The target was a nucleoside phosphorylase domain-containing protein from Campylobacterota.

Target sequence: MIYIICALKCEAQAFVDKYKLDKSKKNETVTIVVSGVGKQNMQDVASRVVSEMQNDDTILNVGICAGDESFKIGELVDASKHKLTCLDNEISQRGIYTLVDMESDGFLQATKGIKNSYIFKIVSDHFEPQNITKEFAKSLVFNAIDDINRLLKQKAKK

Starting minibinder: SEELYQRVAIAYMWLHRMLLEAADDDDDGYWYYYGGAAGYSSSSSSFSSDSAAEAYALARMSPAQRRRYYRYRREYERVRAEYRRERQ

Structure prediction before any mutation:
Amino acid sequence: MIYIICALKCEAQAFVDKYKLDKSKKNETVTIVVSGVGKQNMQDVASRVVSEMQNDDTILNVGICAGDESFKIGELVDASKHKLTCLDNEISQRGIYTLVDMESDGFLQATKGIKNSYIFKIVSDHFEPQNITKEFAKSLVFNAIDDINRLLKQKAKK
Amino acid sequence: SEELYQRVAIAYMWLHRMLLEAADDDDDGYWYYYGGAAGYSSSSSSFSSDSAAEAYALARMSPAQRRRYYRYRREYERVRAEYRRERQ
């Protein structure tokens, strides 16, 4: 089973539409889950999914992220290949960031020791959150699904 | 400065994502794929409902949460405008 966890329903709807899933949000291959925004919501949901997984199952955190101008809008990012920083609503945080999301540290905490766990993010904006609508976020995720599947196939080979 | 811009953008991003989450309460026509009407569940009124979805989500916020949202949005817009002028 491949478990796909998104923070937002509009992100998850991309997979529901791609795989033509009914009200169960799953078929024989994938199960789609929504966590809500933030580290704690993601950690809680991912921990529940981990308790249900078999050894060869895969768990994914998929969603949008902000990126600097070196990334293209719509670019798929594998978090194992880039510095992705997970930030809550913390006004006093210091630094200049290349990629920022709001859930991934909760996913990492919940999936410690899981062999087949991955984080894939799609760059939605260059720190211009006002440009994000539900439909835009869904379209970015939808357009990345085939590339996500290609990466998963490569990781299964080793 | 770029650091200031990112900091206010990240604070606003958090609140904007919470607004998108709250707007997901309208779920039946959007939350699953309806069989023989495949384009039916994925199409349509999303574009026309984005401002309505924002209004719905804002109305569900407490007065304190709403004041915080608008304060952060105004600060972000001010800092962004300054940042863009500096880069011209």
């Amino acid at each position: 089973m491949i478990y796909i966890i998104c923070a937002l329903k509009c992100e998850a709807q991309a997979f529901v539409d791609k795989y033509k899933l009914d009200k169960s949000k799953k078929n024989e291959t994938v199960t789609i889950v929504v966590s809500g925004v933030g580290k704690q919501n993601m950690q809680d949901v991912a921990s529940r999914v981990v308790s249900e997984m078999q050894n060869d199952d895969t768990i994914l955190n998929v969603g949008i992220c902000a990126g600097d101008e070196s990334f293209k809008i719509g670019e798929l990012v594998d978090a194992s290949k880039h510095k992705l920083t997970c930030l809550d609503n913390e006004i006093s945080q210091r630094g200049i960031y290349t990629l920022v999301d709001m859930e991934s540290d909760g996913f990492l905490q919940a999936t410690k020791g899981i062999k087949n766990s991955y984080i894939f993010k799609i760059v939605s904006d260059h720190f211009e959150p006002q440009n994000i609508t539900k439909e835009f976020a869904k379209s970015l995720v939808f357009n990345a699904i085939d590339d996500i599947n290609r990466l998963l196939k490569q990781k299964a080979k080793k | 400065s770029e650091e200031l811009y990112q900091r206010v953008a990240i604070a606003y991003m958090w609140l904007h994502r919470m607004l998108l989450e709250a707007a997901d309460d309208d779920d039946d026509g959007y939350w699953y794929y309806y069989g023989g009407a495949a384009g039916y569940s994925s199409s349509s009124s999303s574009f026309s409902s984005d401002s309505a979805a924002e209004a719905y989500a804002l109305a569900r916020m407490s007065p304190a949460q709403r004041r915080r949202y608008y304060r952060y949005r105004r600060e972000y817009e001010r800092v962004r405008a300054e940042y863009r002028r500096e880069r011209q």

Nothing here was measured at the bench; the structures and the effects on binding were all predicted by a model.

The first design combined H16Y and D27A, and was predicted to bind worse than the start. In the binder's first helix, His16 had hydrogen-bonded to the backbone of target Pro129 and Ile132, whereas tyrosine kept only the Ile132 bond. Ala27 gave up a salt bridge to target Lys9, and the pose shifted. Either lost polar contact could have been responsible.

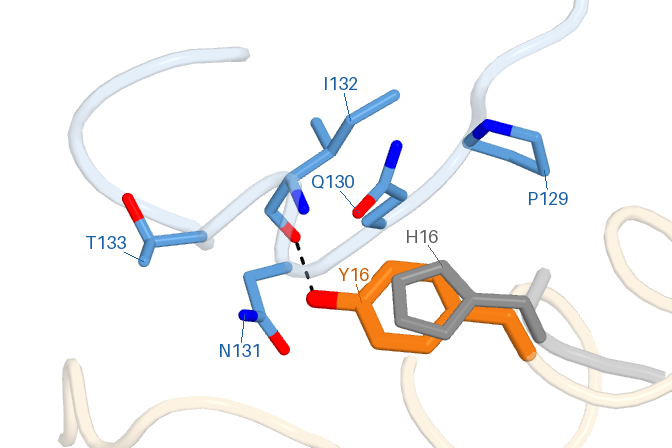
H16Y, with the old side chain in gray, the new one in orange and target residues Pro129 to Thr133 in blue. In every panel, a dashed line is a polar contact in that particular model; the text goes by what most predictions agree on, which may be fewer bonds.

For A11E with R17Y, predicted binding was down too. Binder position 11 made no lasting contact either way. Tyr17 kept arginine's contacts with target Val37, Ile64 and Met102 and added Ile132, so the contacts did not readily explain the drop.

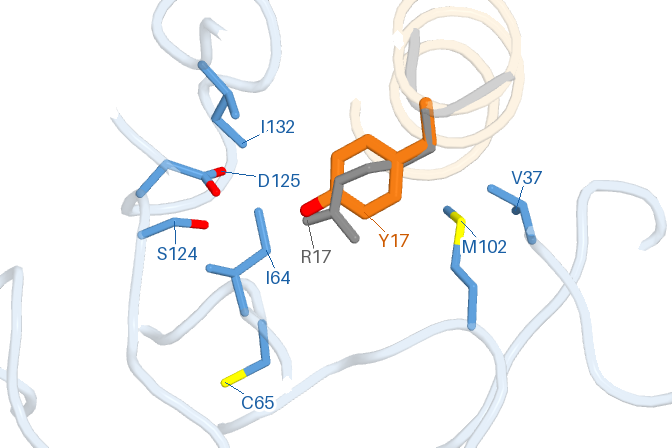
R17Y among target Val37, Ile64, Met102 and Ile132.

Our calculations indicated that E3Y with R17H disfavored complex formation. Binder Tyr3 lay against target Ile96 but lost glutamate's hydrogen bond to the Gly95 backbone. His17 touched the same residues as arginine had, making that missing bond a plausible, though unproven, cause.

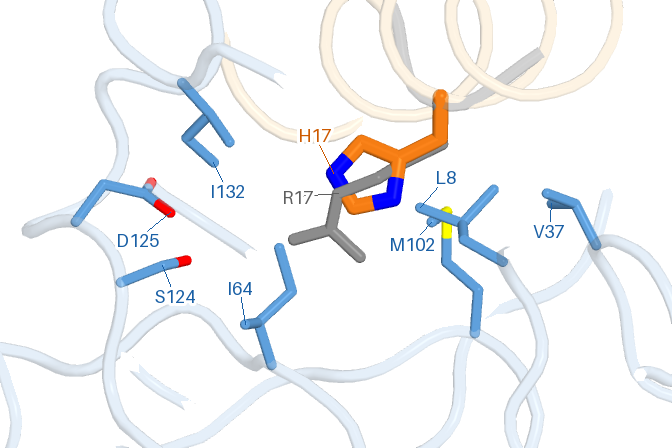
R17H with target Val37, Ile64 and Met102.

The M13R and Y34G design was predicted to bind better than the start and became the incumbent. Binder Met13 had rested against target Val100, Met102 and Pro129. Arginine kept the latter two, reached Cys65 and Ala66, hydrogen-bonded to Ser124 and formed a salt bridge with Asp125. That pocket seemed to suit a long aliphatic stem with a positive tip. Binder position 34 had no stable contact before or after, so Arg13 was the likelier contributor, although it was not tested alone.

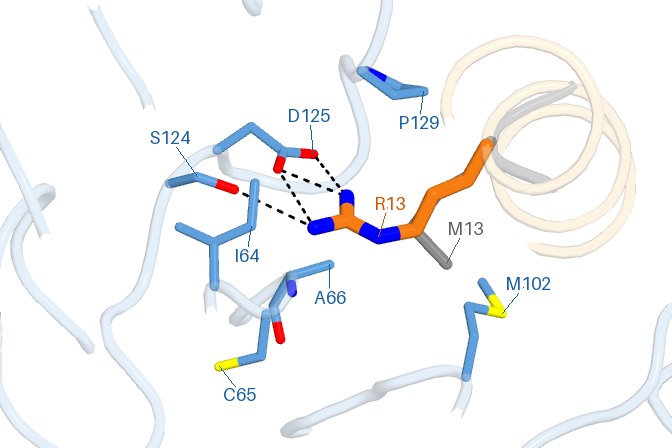
M13R surrounded by target Cys65, Ala66, Met102, Ser124, Asp125 and Pro129.

With Q6L and E21D, computed binding fell sharply against the new incumbent. Binder Gln6 had touched target Ile96, Tyr97 and Phe127 while hydrogen-bonding to the Tyr97 backbone. Leucine, lacking an amide, retained only Phe127. The shorter Asp21 still reached target Val37 but no longer bonded to its backbone.

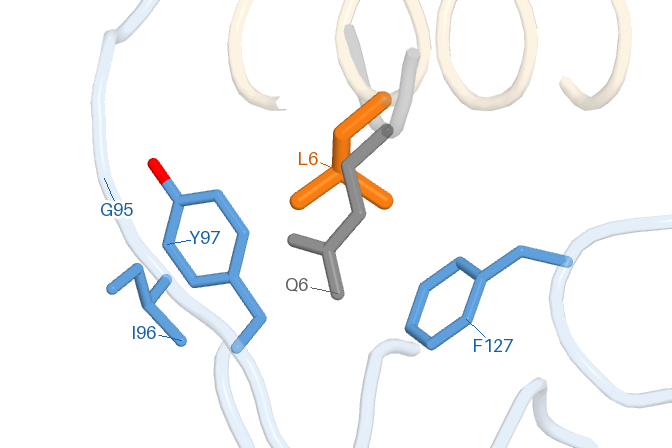
Q6L beside target Gly95, Ile96, Tyr97 and Phe127.

In the calculations, S45N with R68W made the complex less favorable. Binder position 45 only grazed the target in either form. Arg68, in the binder's third helix, had hydrogen-bonded to the backbone of target Val37, and tryptophan found no lasting partner, which probably mattered more.

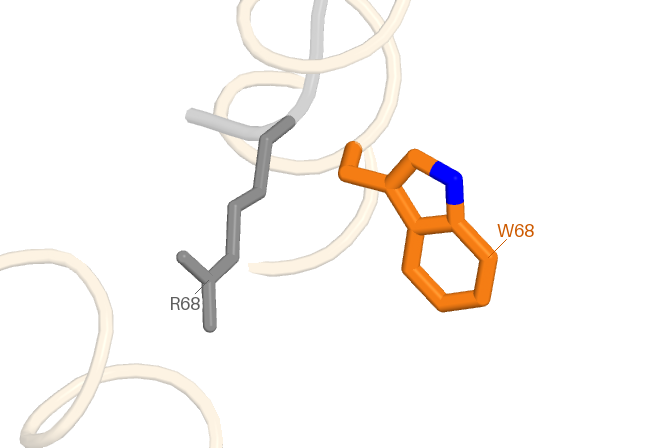
R68W with the old binder overlaid on the new pose, and no target residue near enough to draw.

The design carrying Q6Y, H16W, Y30Q and Y72R was predicted to bind far worse. Binder Trp16 preserved both of histidine's backbone bonds, and position 30 stayed peripheral. However, Tyr6 lost the bond to target Tyr97, Arg72 lost the one to target Asp88, and the binder moved. Blame could not be assigned among these swaps, but replacing Gln6 had again accompanied a large loss.

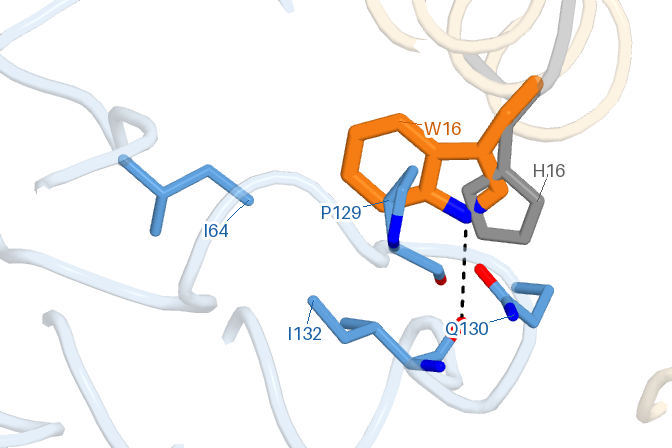
H16W with target Ile64, Pro129, Gln130 and Ile132.

For W14A, R17L, D27N and A37R together, predicted binding was up, and all four entered the incumbent. Binder Trp14 had spanned target Val37, Gly38, Asp88, Asn89 and Met102, while Arg17 had formed salt bridges with target Glu11 and Glu103. Ala14 and Leu17 touched only Met102, and neither new loop residue held a contact. Those losses did not explain a gain. The pose shifted, though, so smaller side chains may have let the helix settle better, with binder Glu3 now reaching target Arg94 and Leu20 reaching target Thr133.

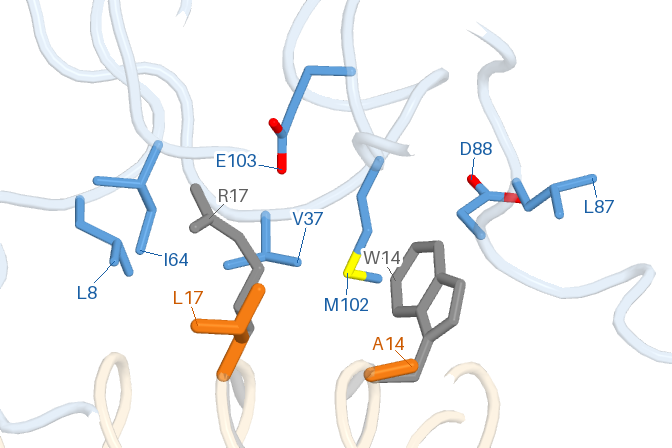
R17L and W14A near target Val37, Asp88, Met102 and Glu103.

Our calculations indicated that adding Y30E and Q65D favored complex formation, and both were carried forward. Binder Asp65 made a hydrogen bond to target Asn41 where glutamine had had no steady partner. Tyr30 had leaned on target Lys23 and Ser24; Glu30 only brushed Lys23 and Lys25, though its negative charge may have suited those lysines.

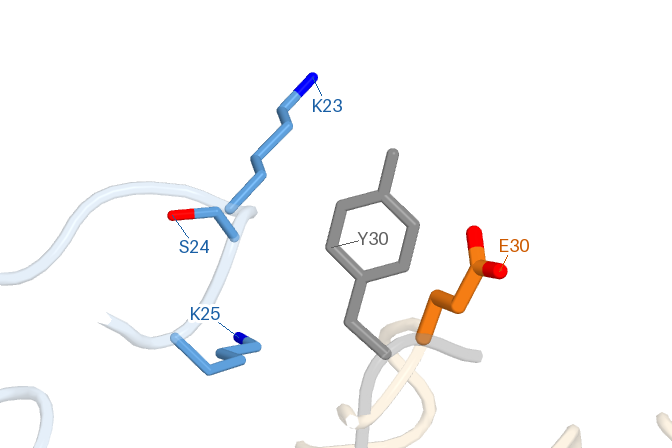
Y30E beside target Lys23, Ser24 and Lys25.

For the A11L, E21D, D24F and Y33F design, the modelled interface bound far worse than the incumbent's. Binder Tyr33 had sat against target Val33 and Val49 and hydrogen-bonded to Glu52. Phenylalanine, without the hydroxyl, lost that whole patch. Phe24 also forfeited aspartate's salt bridge to target Lys134. Asp21 kept its hold on target Leu8 and Lys9, and Leu11 gained target Ile91, but these evidently did not compensate.

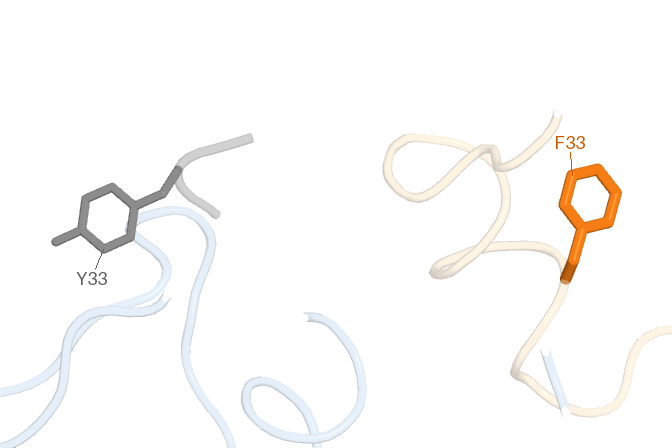
Y33F with the old binder overlaid on the new pose, and no target residue within drawing range.

With Q6R and L20P, predicted binding was down steeply. Binder Arg6 retained the backbone bond to target Tyr97 but no longer nestled against Ile96 and Tyr97. Pro20 lost all of leucine's contacts with target Ile132, Thr133 and Lys134. Proline also lacks the backbone NH that a helix uses, so it may have distorted the first helix.

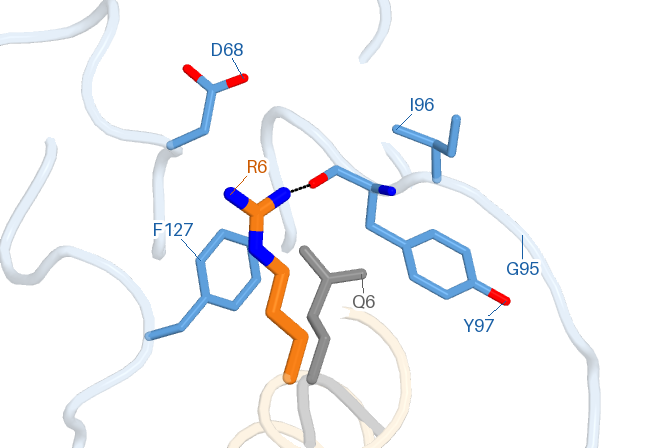
Q6R near target Gly95, Ile96, Tyr97 and Phe127.

The combination of H16Y, E21M, R37A and R68E was calculated to disfavor the complex strongly. Binder Tyr16 actually added a backbone bond to target Gln130, and position 37 had little contact to lose. But Met21 lost the bond to the backbone of target Lys9, and Glu68 lost the one to target Val37, plausibly because a carboxylate cannot replace arginine as a donor. The pose shifted, taking binder Gln6 and Ala9 off target Phe127.

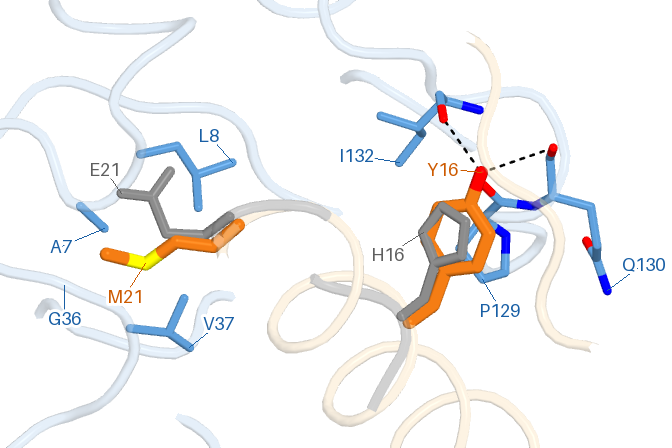
H16Y and E21M with target Leu8, Val37, Pro129, Gln130 and Ile132.

The N27G, D28Q, R37L and Y76T design was expected to bind worse. In the binder's loop, Gly27 surrendered most of asparagine's contact with target Lys9 and Gln13, and neutral Gln28 lost a salt bridge to Lys9. Leu37 made no lasting contact. Thr76 gained a hydrogen bond to target Asn89, apparently too little to offset the loop's losses.

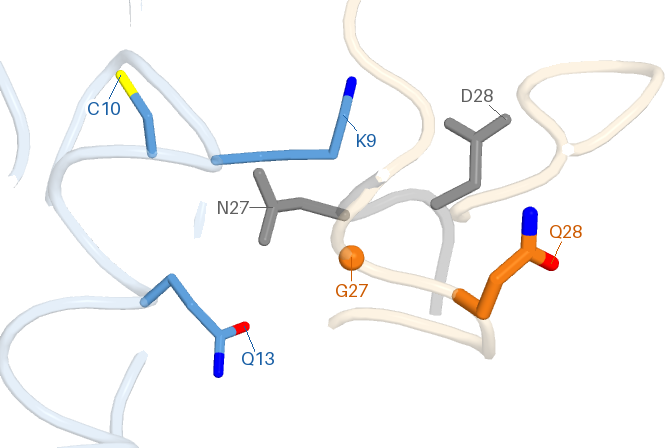
N27G and D28Q beside target Lys9, Cys10 and Gln13.

For E3R, I10S, L20W and N27E, the prediction was a large fall in binding. Binder Ile10 had filled a hydrophobic patch of target Leu87, Tyr97, Val100 and Phe127, which small, polar serine scarcely reached. Arg3 lost the backbone bond to target Gly95, and Glu27 disengaged. Trp20 kept leucine's partners and added target Cys10. Vacating the hydrophobic patch was a likely cost, though not an isolated one.

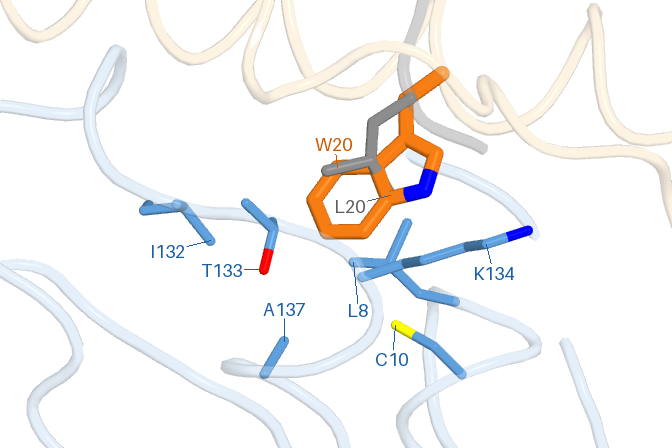
L20W among target Cys10, Ile132, Thr133 and Lys134.

Our calculations indicated that R7Q with R68K greatly disfavored complex formation. Locally both looked reasonable: binder Gln7 removed a positive charge near target Arg94 and touched Ile91, while Lys68 engaged target Asn89 and Glu90. Yet Arg68's bond to the target Val37 backbone disappeared and the binder shifted, with its Tyr12 and His16 coming away from target Gln130. That suggested Arg68 helped hold the pose.

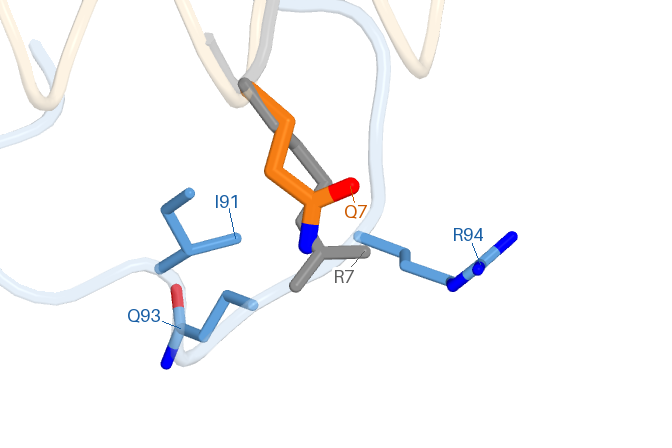
R7Q near target Ile91, Gln93 and Arg94.

The A14Y and D26V design was predicted to bind worse. Binder Tyr14 recovered much of the surface that tryptophan had once covered, but Tyr12 and His16 again left target Gln130, and Val26 lost a salt bridge to target Lys134. Bulk at position 14, the missing charge or both could have been at fault.

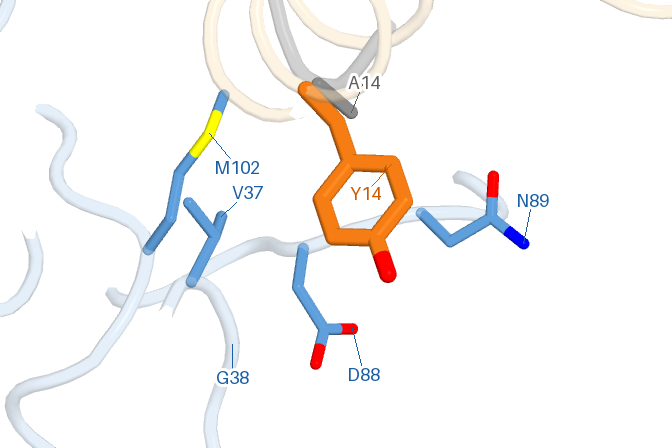
A14Y against target Val37, Gly38, Asp88, Asn89 and Met102.

The best design overall therefore carried M13R, W14A, R17L, D27N, Y30E, Y34G, A37R and Q65D. It was predicted to bind far better than the start, with a confidently modelled interface.

Final sequence: SEELYQRVAIAYRALHLMLLEAADDDNDGEWYYGGGRAGYSSSSSSFSSDSAAEAYALARMSPADRRRYYRYRREYERVRAEYRRERQ

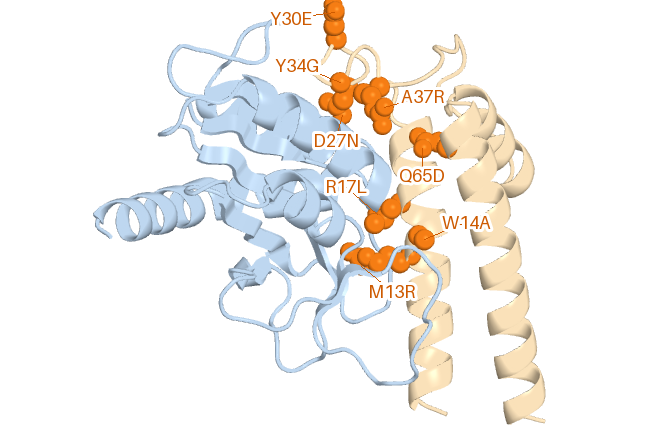
The final complex, with the target pale blue, the binder pale orange and side chains that differ from the start as orange spheres.

The predictions favored a binder whose first helix combined hydrophobic contact with hydrogen bonds to the target's backbone. Hydrophobic Ile10 covered the patch around target Val100 and Phe127, and Leu20 lay along target Ile132 to Lys134. Binder Glu3, Gln6, His16 and Glu21 supplied the backbone bonds, while long, positive Arg13 reached target Ser124 and Asp125. Beyond that helix, the favored binder had acidic loop residues at 24, 26 and 28 facing target Lys9 and Lys134, a tyrosine hydroxyl at 33 for target Glu52, and Asp65, Arg68 and Tyr72 bonding to target Asn41, Val37 and Asp88, respectively.

The predictions argued against replacing binder Gln6, His16, Glu21 or Arg68, making position 10 small and polar, putting proline at 20, or stripping the loop's salt bridges. They also leaned toward alanine at 14 and leucine at 17 over aromatic side chains, even though the rings touched more of the target. Since every design changed several residues, each of these preferences remained an inference from combinations.